# Side-chain swaps in a minibinder against type-4 uracil-DNA glycosylase

The target is a bacterial type-4 uracil-DNA glycosylase, a repair enzyme that removes uracil from DNA. The site combines an N-terminal loop rich in proline and basic residues, a helical surface with exposed hydrophobic side chains, and the loops beside that surface.

Target sequence: MRKPSRPQRLEPLPDIADDSLERIATEISQCQKCDLHKTRNQTVPGAGPHSVKLVFIGEAPGADEDASGIPFVGRAGQHLDKILAAAGFKREELFICNILKCRPPENRDPTLSEMFCCTPYLQRQLRLLKPSLIACLGNIAVKFVIGPDTPGITKIHGEWFNSIFGIQTIALYHPSFLLRSATREKGSPNWQMWQDIQTLKKRYDSL

Starting binder, 67 residues in three helices: MTEEEVLDEILDEWAEEYKDPWAFVYFAQRIIEEIKESFEKNGLPFDKDKNLEYVHRYNFEYVKKIQ

This is the structural model for those sequences.
């Protein structure tokens, strides 16, 4: 006899016809599934139009995001916006979010437990958004979405992978890492990010 | 049984039942509770973070196989 705690075979995610980004954001705002609800100011579900070709996925909200409820509004997010605009992206055509919807205290790195607990919201968002491409920002997002044995971001930035979501995914530096670099000289992180973003733009335009 | 043998037995059963890598992400908390119960029954030291890393790596290898 099977244990009563194991769910039924092929238990589905919520029916896509009954789901919405608004419903998901409401559920996120009330979520207490992990301990981060005890220290967050508010949740950060993600932002963007309901139909997009490309979704950006970072690791977690920072202090400015926690305060505002809007993803990537701090200095790192503003730096990313400048790079994307320089490459010809229109911010209003993009969806941007994180694996975690709640800020870890003191901006510590997310734990795997927190990411597994929170990722079902991301799965539901991706099923609705149906992007052709994902861009992972930083080593933590890359190792979670693409795989734990993936080489470090300095070796694989700009490369494409098939993620655990079954969507083509590019690995990119996190913009907070780019803020720590003062130079854009050839070979620097900012120079490398610029090359990678242009590669992403070419693929995005071909969709 | 060793830690790895217990883990593989549980995860192989989950993989066979659902045949879908999304199940490992969606049911991760239930899977880790099943692992905890089995480790306790086998006298093995349970470490949630270590065991979740194993589950994540298992799922990644499963995704590679079905590509």
């Amino acid at each position: 006899m099977r244990k009563p705690s194991r769910p039924q075979r092929l238990e589905p995610l919520p029916d896509i016809a009954d789901d919405s980004l608004e419903r998901i954001a409401t559920e996120i705002s009330q979520c207490q599934k992990c301990d981060l609800h005890k220290t967050r100011n508010q949740t950060v579900p993600g932002a963007g139009p309901h139909s997009v070709k490309l979704v950006f996925i970072g690791e977690a909200p920072g202090a400015d995001e926690d305060a505002s409820g809007i993803p990537f509004v701090g200095r790192a997010g503003q730096h990313l916006d400048k790079i994307l605009a320089a490459a010809g992206f229109k911010r209003e055509e993009l969806f941007i979010c994180n694996i975690l919807k709640c800020r870890p205290p003191e901006n510590r790195d997310p734990t795997l437990s927190e990411m597994f607990c929170c990722t079902p919201y991301l799965q539901r968002q991706l099923r609705l958004l149906k992007p052709s491409l994902i861009a992972c920002l930083g080593n933590i997002a890359v190792k979670f979405v693409i795989g734990p044995d993936t080489p470090g971001i300095t070796k694989i930035h700009g490369e494409w992978f098939n993620s655990i979501f079954g969507i083509q995914t590019i690995a990119l530096y996190h913009p907070s890492f780019l803020l720590r670099s003062a130079t854009r000289e050839k070979g620097s992180p900012n120079w490398q990010m610029w090359q990678d973003i242009q590669t992403l733009k070419k693929r995005y335009d071909s969709l | 049984m060793t830690e790895e043998e217990v883990l593989d037995e549980i995860l192989d059963e989950w993989a066979e039942e659902y045949k879908d890598p999304w199940a490992f992400v969606y049911f991760a908390q239930r899977i880790i509770e099943e692992i905890k119960e089995s480790f306790e029954k086998n006298g093995l030291p349970f470490d949630k973070d270590k065991n979740l890393e194993y589950v994540h790596r298992y799922n990644f290898e499963y995704v590679k196989k079905i590509q």

All structures and binding changes here are computational predictions, and none has been observed experimentally. Each candidate makes one or more swaps in the best binder so far, the current lead, and is compared with it.

## The N-terminal loop and the helical surface

Against the target, E37T makes for an essentially unchanged binder in the prediction. Binder E37 forms a salt bridge with target K3, whereas threonine finds no lasting partner. Elsewhere, binder H56 gains a hydrogen bond to the target's K143 backbone. The salt bridge looks dispensable, and the starting design remains the current lead.

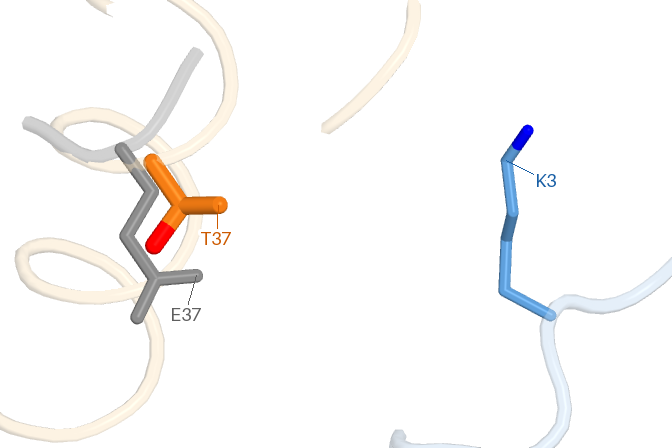
E37T is shown near target K3, with the old side chain gray, the new one orange and the target blue. Each close-up shows one of several predicted models, with close polar atoms joined by dashes; the text follows the consensus of the predictions, so the two can differ.

The predicted binding call for V25S/H56S/F60R is greatly weakened. In the current lead, V25 rests on target T119, and F60 covers target I146, G147 and P148. Binder H56 sits against target F116, F144 and P148 and hydrogen-bonds to the F144 backbone. The candidate has no reliable bound pose. Two small polar residues and a charge probably suit this largely nonpolar surface poorly, though no single swap can be blamed.

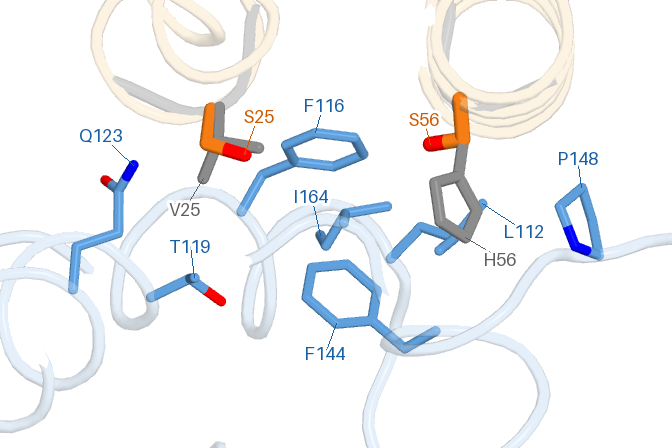
H56S and V25S are overlaid on the earlier pose, near target F116, T119, F144 and P148.

Think of E17W/E53L/R57W as a predicted downgrade to binding. Binder E17 and R57 form salt bridges with target R2 and D149, respectively, while binder E53 leans on target L112. The hydrophobic replacements cannot pair charges, which may explain the loss, but their placement is too uncertain to tell.

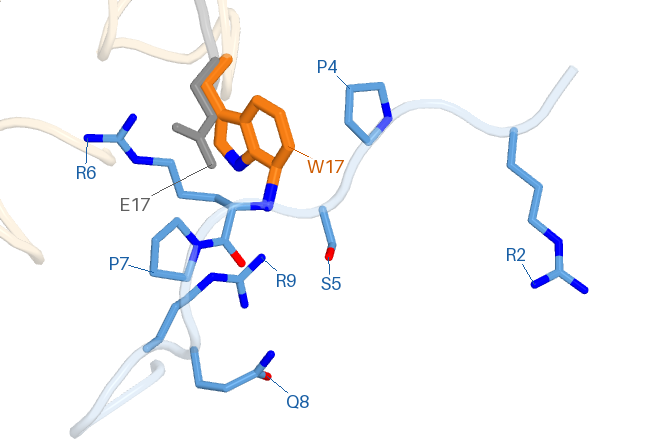
E17W appears beside target R2 and the stretch from P4 to R9.

Following Y18A, the binder is expected to hold the target about as strongly as before. The tyrosine lies across target P7, R9 and L10 and hydrogen-bonds to the P7 backbone, while alanine only grazes the loop. Binder R30 loses its salt bridge to target E11, but binder E17 and F27 pick up target R6 and P12. Such rearrangements may compensate for the missing ring. The swap is not kept.

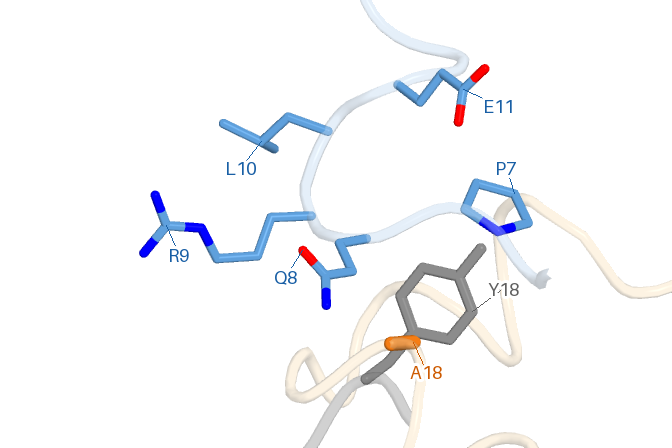
Y18A is shown with target residues P7 through E11.

D49N is a probable wash for modelled binding. Both aspartate and asparagine merely brush target L112, so the charge seems to matter little here. Binder Y18 also loses its hydrogen bond to the target's P7 backbone, at no apparent cost.

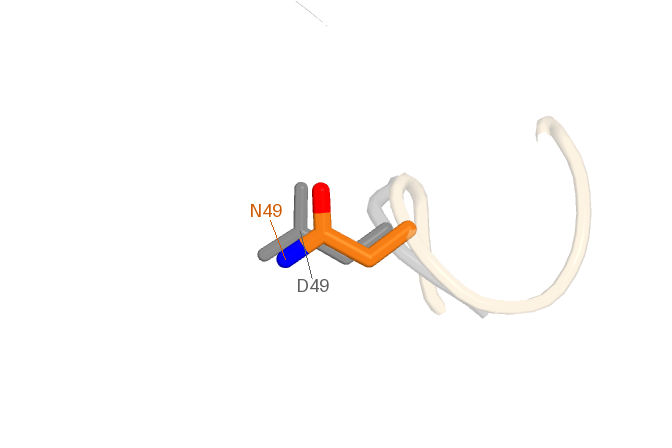
D49N is shown with no target residue near enough to draw.

W14V/E17M/F27Y makes for much the same predicted binding. Binder position 14 gives up its packing against target R6, and position 17 trades its salt bridge with target R2 for a glancing contact with P7. Binder F27 lies on target P7 and E11, whereas tyrosine meets L10 and hydrogen-bonds to the E11 backbone. Gains and losses may cancel, and the current lead stands.

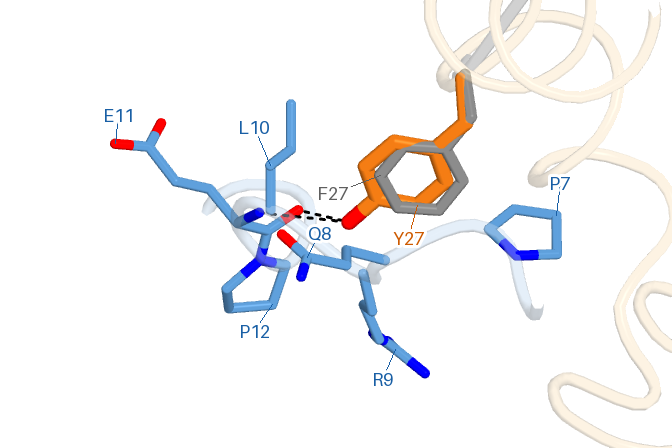
F27Y appears alongside target residues P7 through P12.

For F27K, the computed call is weaker binding than the current lead. Lysine leaves target P7, lies along L10 and E11, and forms a salt bridge with E11. The added contact does not explain a loss. One inference, consistent with tyrosine being tolerated in the previous candidate, is that this proline-rich loop suits an aromatic ring better than a flexible, charged chain.

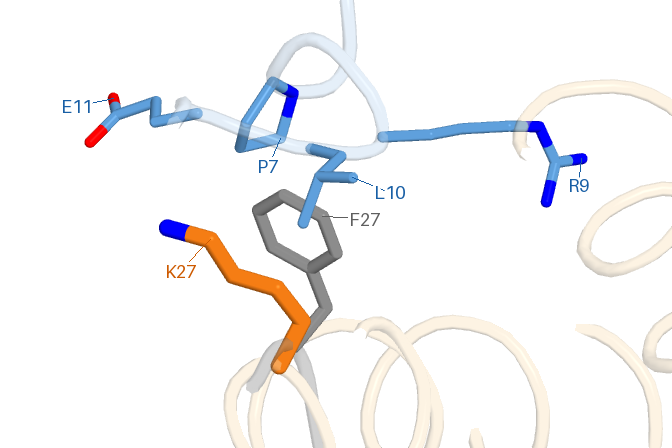
F27K is shown with target P7, R9, L10 and E11.

Think of Y26K/F27L/Q29Y as a large downgrade to expected binding. Binder Y26 spans target L13 and P120, F27 contacts target P7 and E11, and Q29 scarcely reaches target C117. No dependable pose emerges after the swaps. Losing both existing rings is a plausible cause, but the added bulk at position 29 could also contribute.

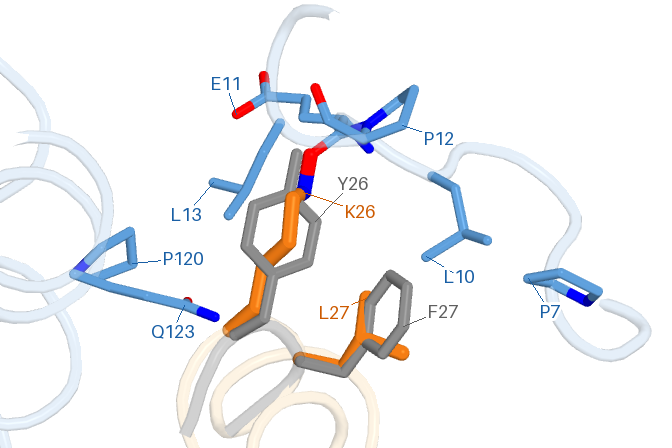
Y26K and F27L appear near target P7, E11, L13 and P120.

Following R30Y/E53P/N59L, the binder is predicted to bind far more strongly. Binder R30 contacts target P7 and pairs with E11, whereas tyrosine settles on L10. Proline at binder position 53 keeps the contact with target L112. Binder N59 has no stable partner, but leucine there reaches target F116.

The pose also shifts. The backbones of binder W22 and Y26 gain hydrogen bonds to target Q123, and W22 meets target R127. Meanwhile, binder E13 loses its salt bridge to target R6, and Y18 loses its hydrogen bond to target P7 and its packing against R9. Better nonpolar coverage may drive the gain, though the credit belongs to the set. This candidate becomes the current lead, with all three swaps carried forward.

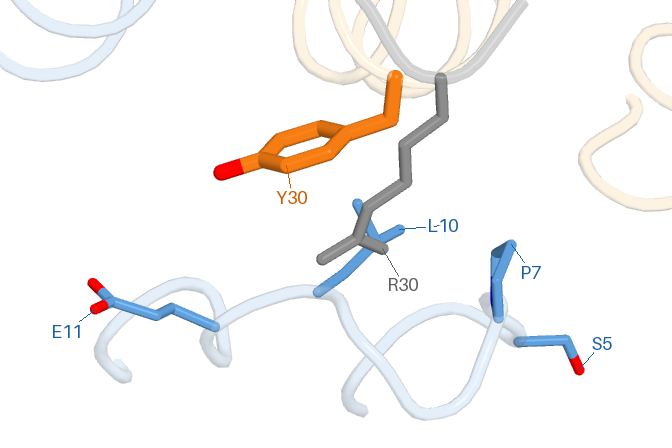
R30Y is shown with target S5, P7, L10 and E11.

## Around target F116 and F144

E17I/V25I/F60P is a probable severe impairment in the prediction. In the current lead, E17 skims target S5 and R6, V25 contacts target Q123, and F60 covers target I146, G147, P148 and I164. The candidate cannot be placed with confidence. Proline removes the ring and may disrupt helix 3, although its effect is not separated from those of the isoleucines.

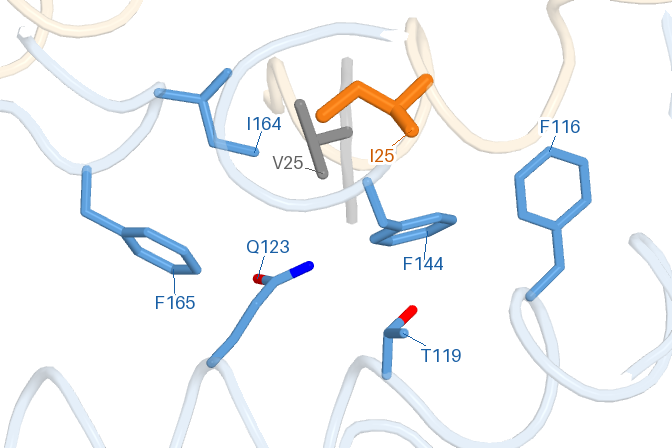
V25I appears among target F116, T119, Q123, I164 and F165.

V55N makes for a far worse predicted binder. The valine only lightly touches target F116, and the asparagine version has no trustworthy pose, so direct contacts do not explain the size of the loss. Valine may support the binder's own hydrophobic packing, where a polar amide would be costly.

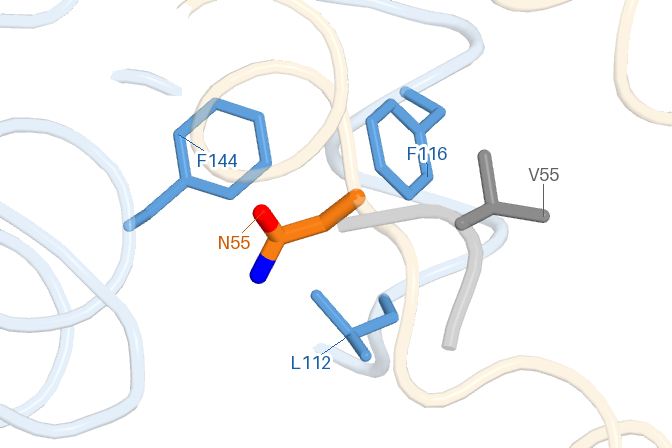
V55N is overlaid on the earlier pose, near target L112, F116 and F144.

The modelled binding call for H56W is sharply weakened. Histidine fits among target L112, F116, F144 and P148 while hydrogen-bonding to the F144 backbone. With tryptophan, no convincing complex emerges. The larger ring probably cannot reproduce that fit and bond geometry. Serine also appeared here in a poorly faring candidate, albeit with other swaps.

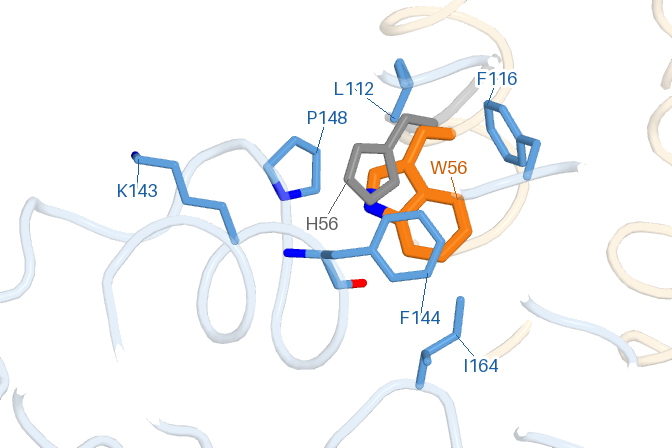
H56W is shown among target L112, F116, F144 and P148.

## Around target Q123 and the neighboring loops

Think of W22E as a downgrade to computed binding. Tryptophan lies against target L13, Q123 and R127. Glutamate retains the packing and backbone hydrogen bond with Q123 but loses the other partners, and it forms no salt bridge with R127. Binder F60 also slips off target P148. The broad indole surface seems more useful here than a negative charge.

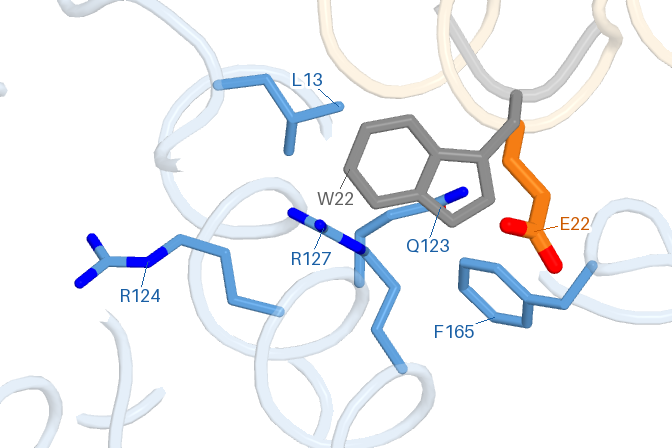
W22E appears with target L13, Q123, R124, R127 and F165.

Following F60W, predicted binding stays about as strong as before. Tryptophan keeps target P148 and I164 and exchanges I146 and G147 for F116 and F144. It gains a hydrogen bond to the target's F144 backbone just as binder H56 loses its own. That looks like an even trade, and F60 stays in the current lead.

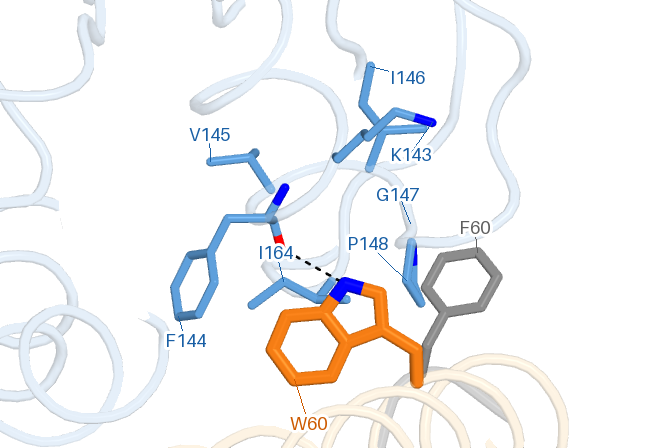
F60W is shown beside target K143 through P148 and I164.

W22H is a probable major impairment to modelled binding. Histidine hydrogen-bonds to target Q123 and the F165 backbone but gives up tryptophan's packing against L13, Q123 and R127. Binder F27 and F60 also lose target L10 and P148, respectively. As with glutamate, lost nonpolar surface is a likely cause, though the contacts do not clearly explain why histidine's loss is larger.

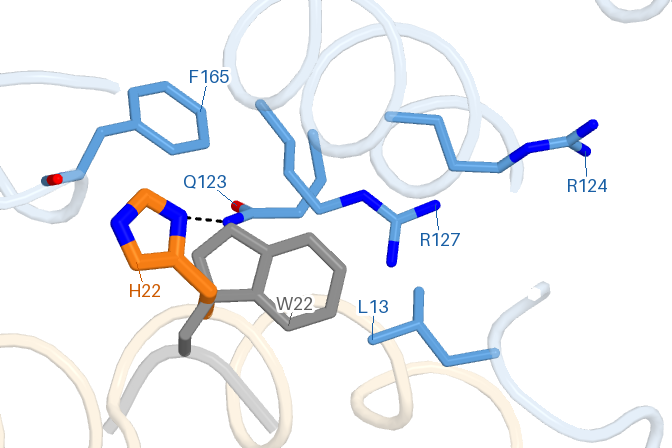
W22H appears near target L13, Q123, R127 and F165.

A23L makes for an effectively unchanged binder in the calculation. Alanine has no persistent target contact, and leucine only just reaches target L13. Binder V25 gains contact with target I164, without evident benefit. Position 23 seems peripheral, and the swap is not carried forward.

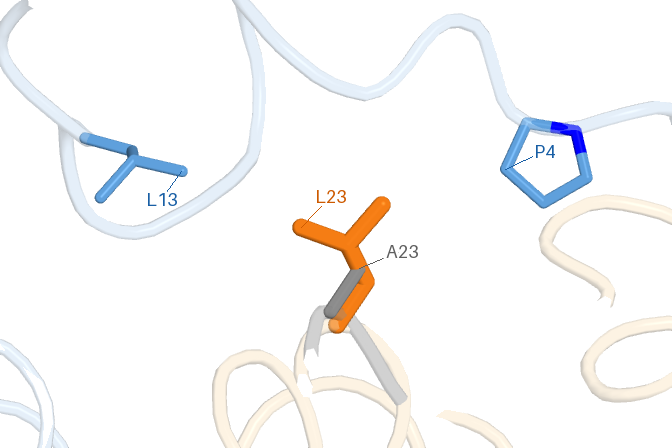
A23L is shown with target P4 and L13.

For Y26P/V55N/R57E, the predicted call is much weaker binding. Binder Y26 rests against target L13, P120, Q123 and R124, with a backbone hydrogen bond to Q123. Binder V55 grazes target F116, and R57 pairs with target D149. The candidate has no reliable pose. Proline could distort helix 2 and glutamate could repel D149, but V55N alone already causes a large predicted loss, so neither idea is tested separately.

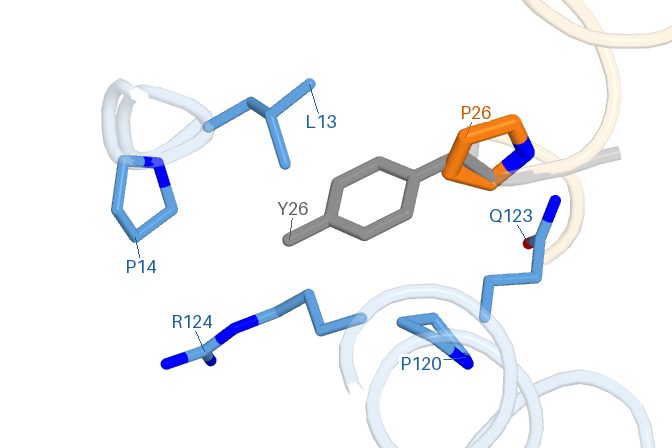
Y26P is overlaid on the earlier pose, near target L13, P120, Q123 and R124.

Think of V25L as a predicted upgrade to binding. Valine packs only against target Q123, while leucine also reaches F116, T119, I164 and F165. Binder Q67 gains contact with target N162 as well. Leucine extends farther and branches farther from the backbone, so it probably fills this mostly hydrophobic recess better. Serine and isoleucine were tried here only alongside other swaps, which leaves their own effects unknown. V25L is kept.

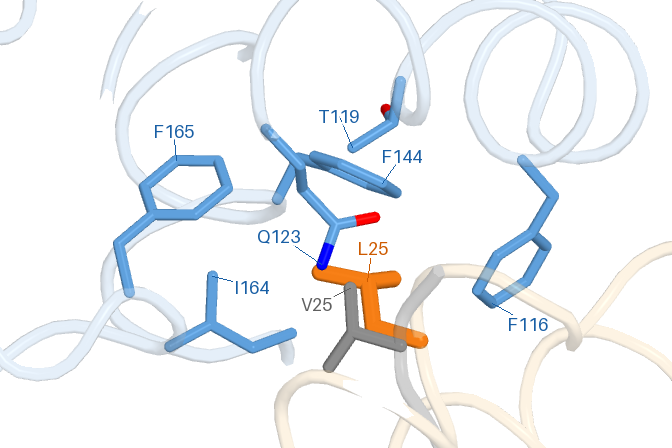
V25L appears among target F116, T119, Q123, I164 and F165.

## What the target wants across the interface

The best design overall is V25L/R30Y/E53P/N59L. It is predicted to bind far better than the starting design, and its interface is modelled with confidence.

Final sequence: MTEEEVLDEILDEWAEEYKDPWAFLYFAQYIIEEIKESFEKNGLPFDKDKNLPYVHRYLFEYVKKIQ

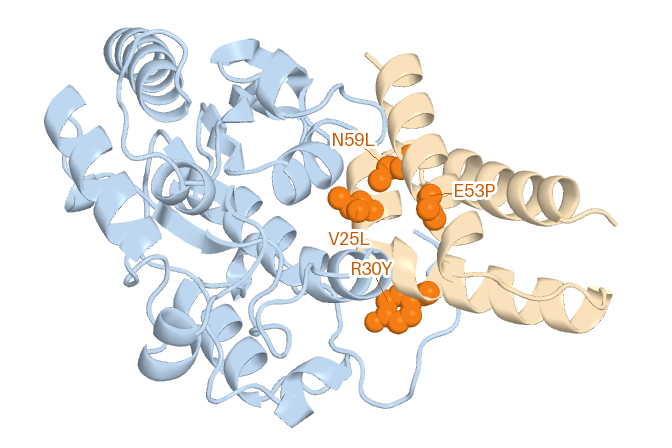
The whole final complex shows the target in pale blue, the binder in pale orange and the side chains of V25L/R30Y/E53P/N59L as orange spheres.

The predictions favor an interface carried by binder helices 2 and 3. On helix 2, that means a broad tryptophan at 22 against target L13, Q123 and R127, and leucine at 25 reaching toward target F116, I164 and F165. Binder Y26 covers target L13 and the surface around P120, and an aromatic ring at binder position 27 fares better than lysine.

On helix 3, they favor nonpolar valine at 55, histidine at 56 for packing and a hydrogen bond to the target's F144 backbone, and phenylalanine or tryptophan at 60. Binder R57 complements target D149, although it was never changed alone. Binder Y30, P53 and L59 are favored as a group. In the final complex they meet the target's N-terminal loop, L112 and I164, respectively.

Binder positions 18, 23, 37 and 49 tolerate the swaps tried without predicted gain. The predictions argue against smaller polar residues at 22, an amide at 55, extra bulk at 56, and assuming that a new salt bridge or hydrogen bond will repay lost aromatic packing.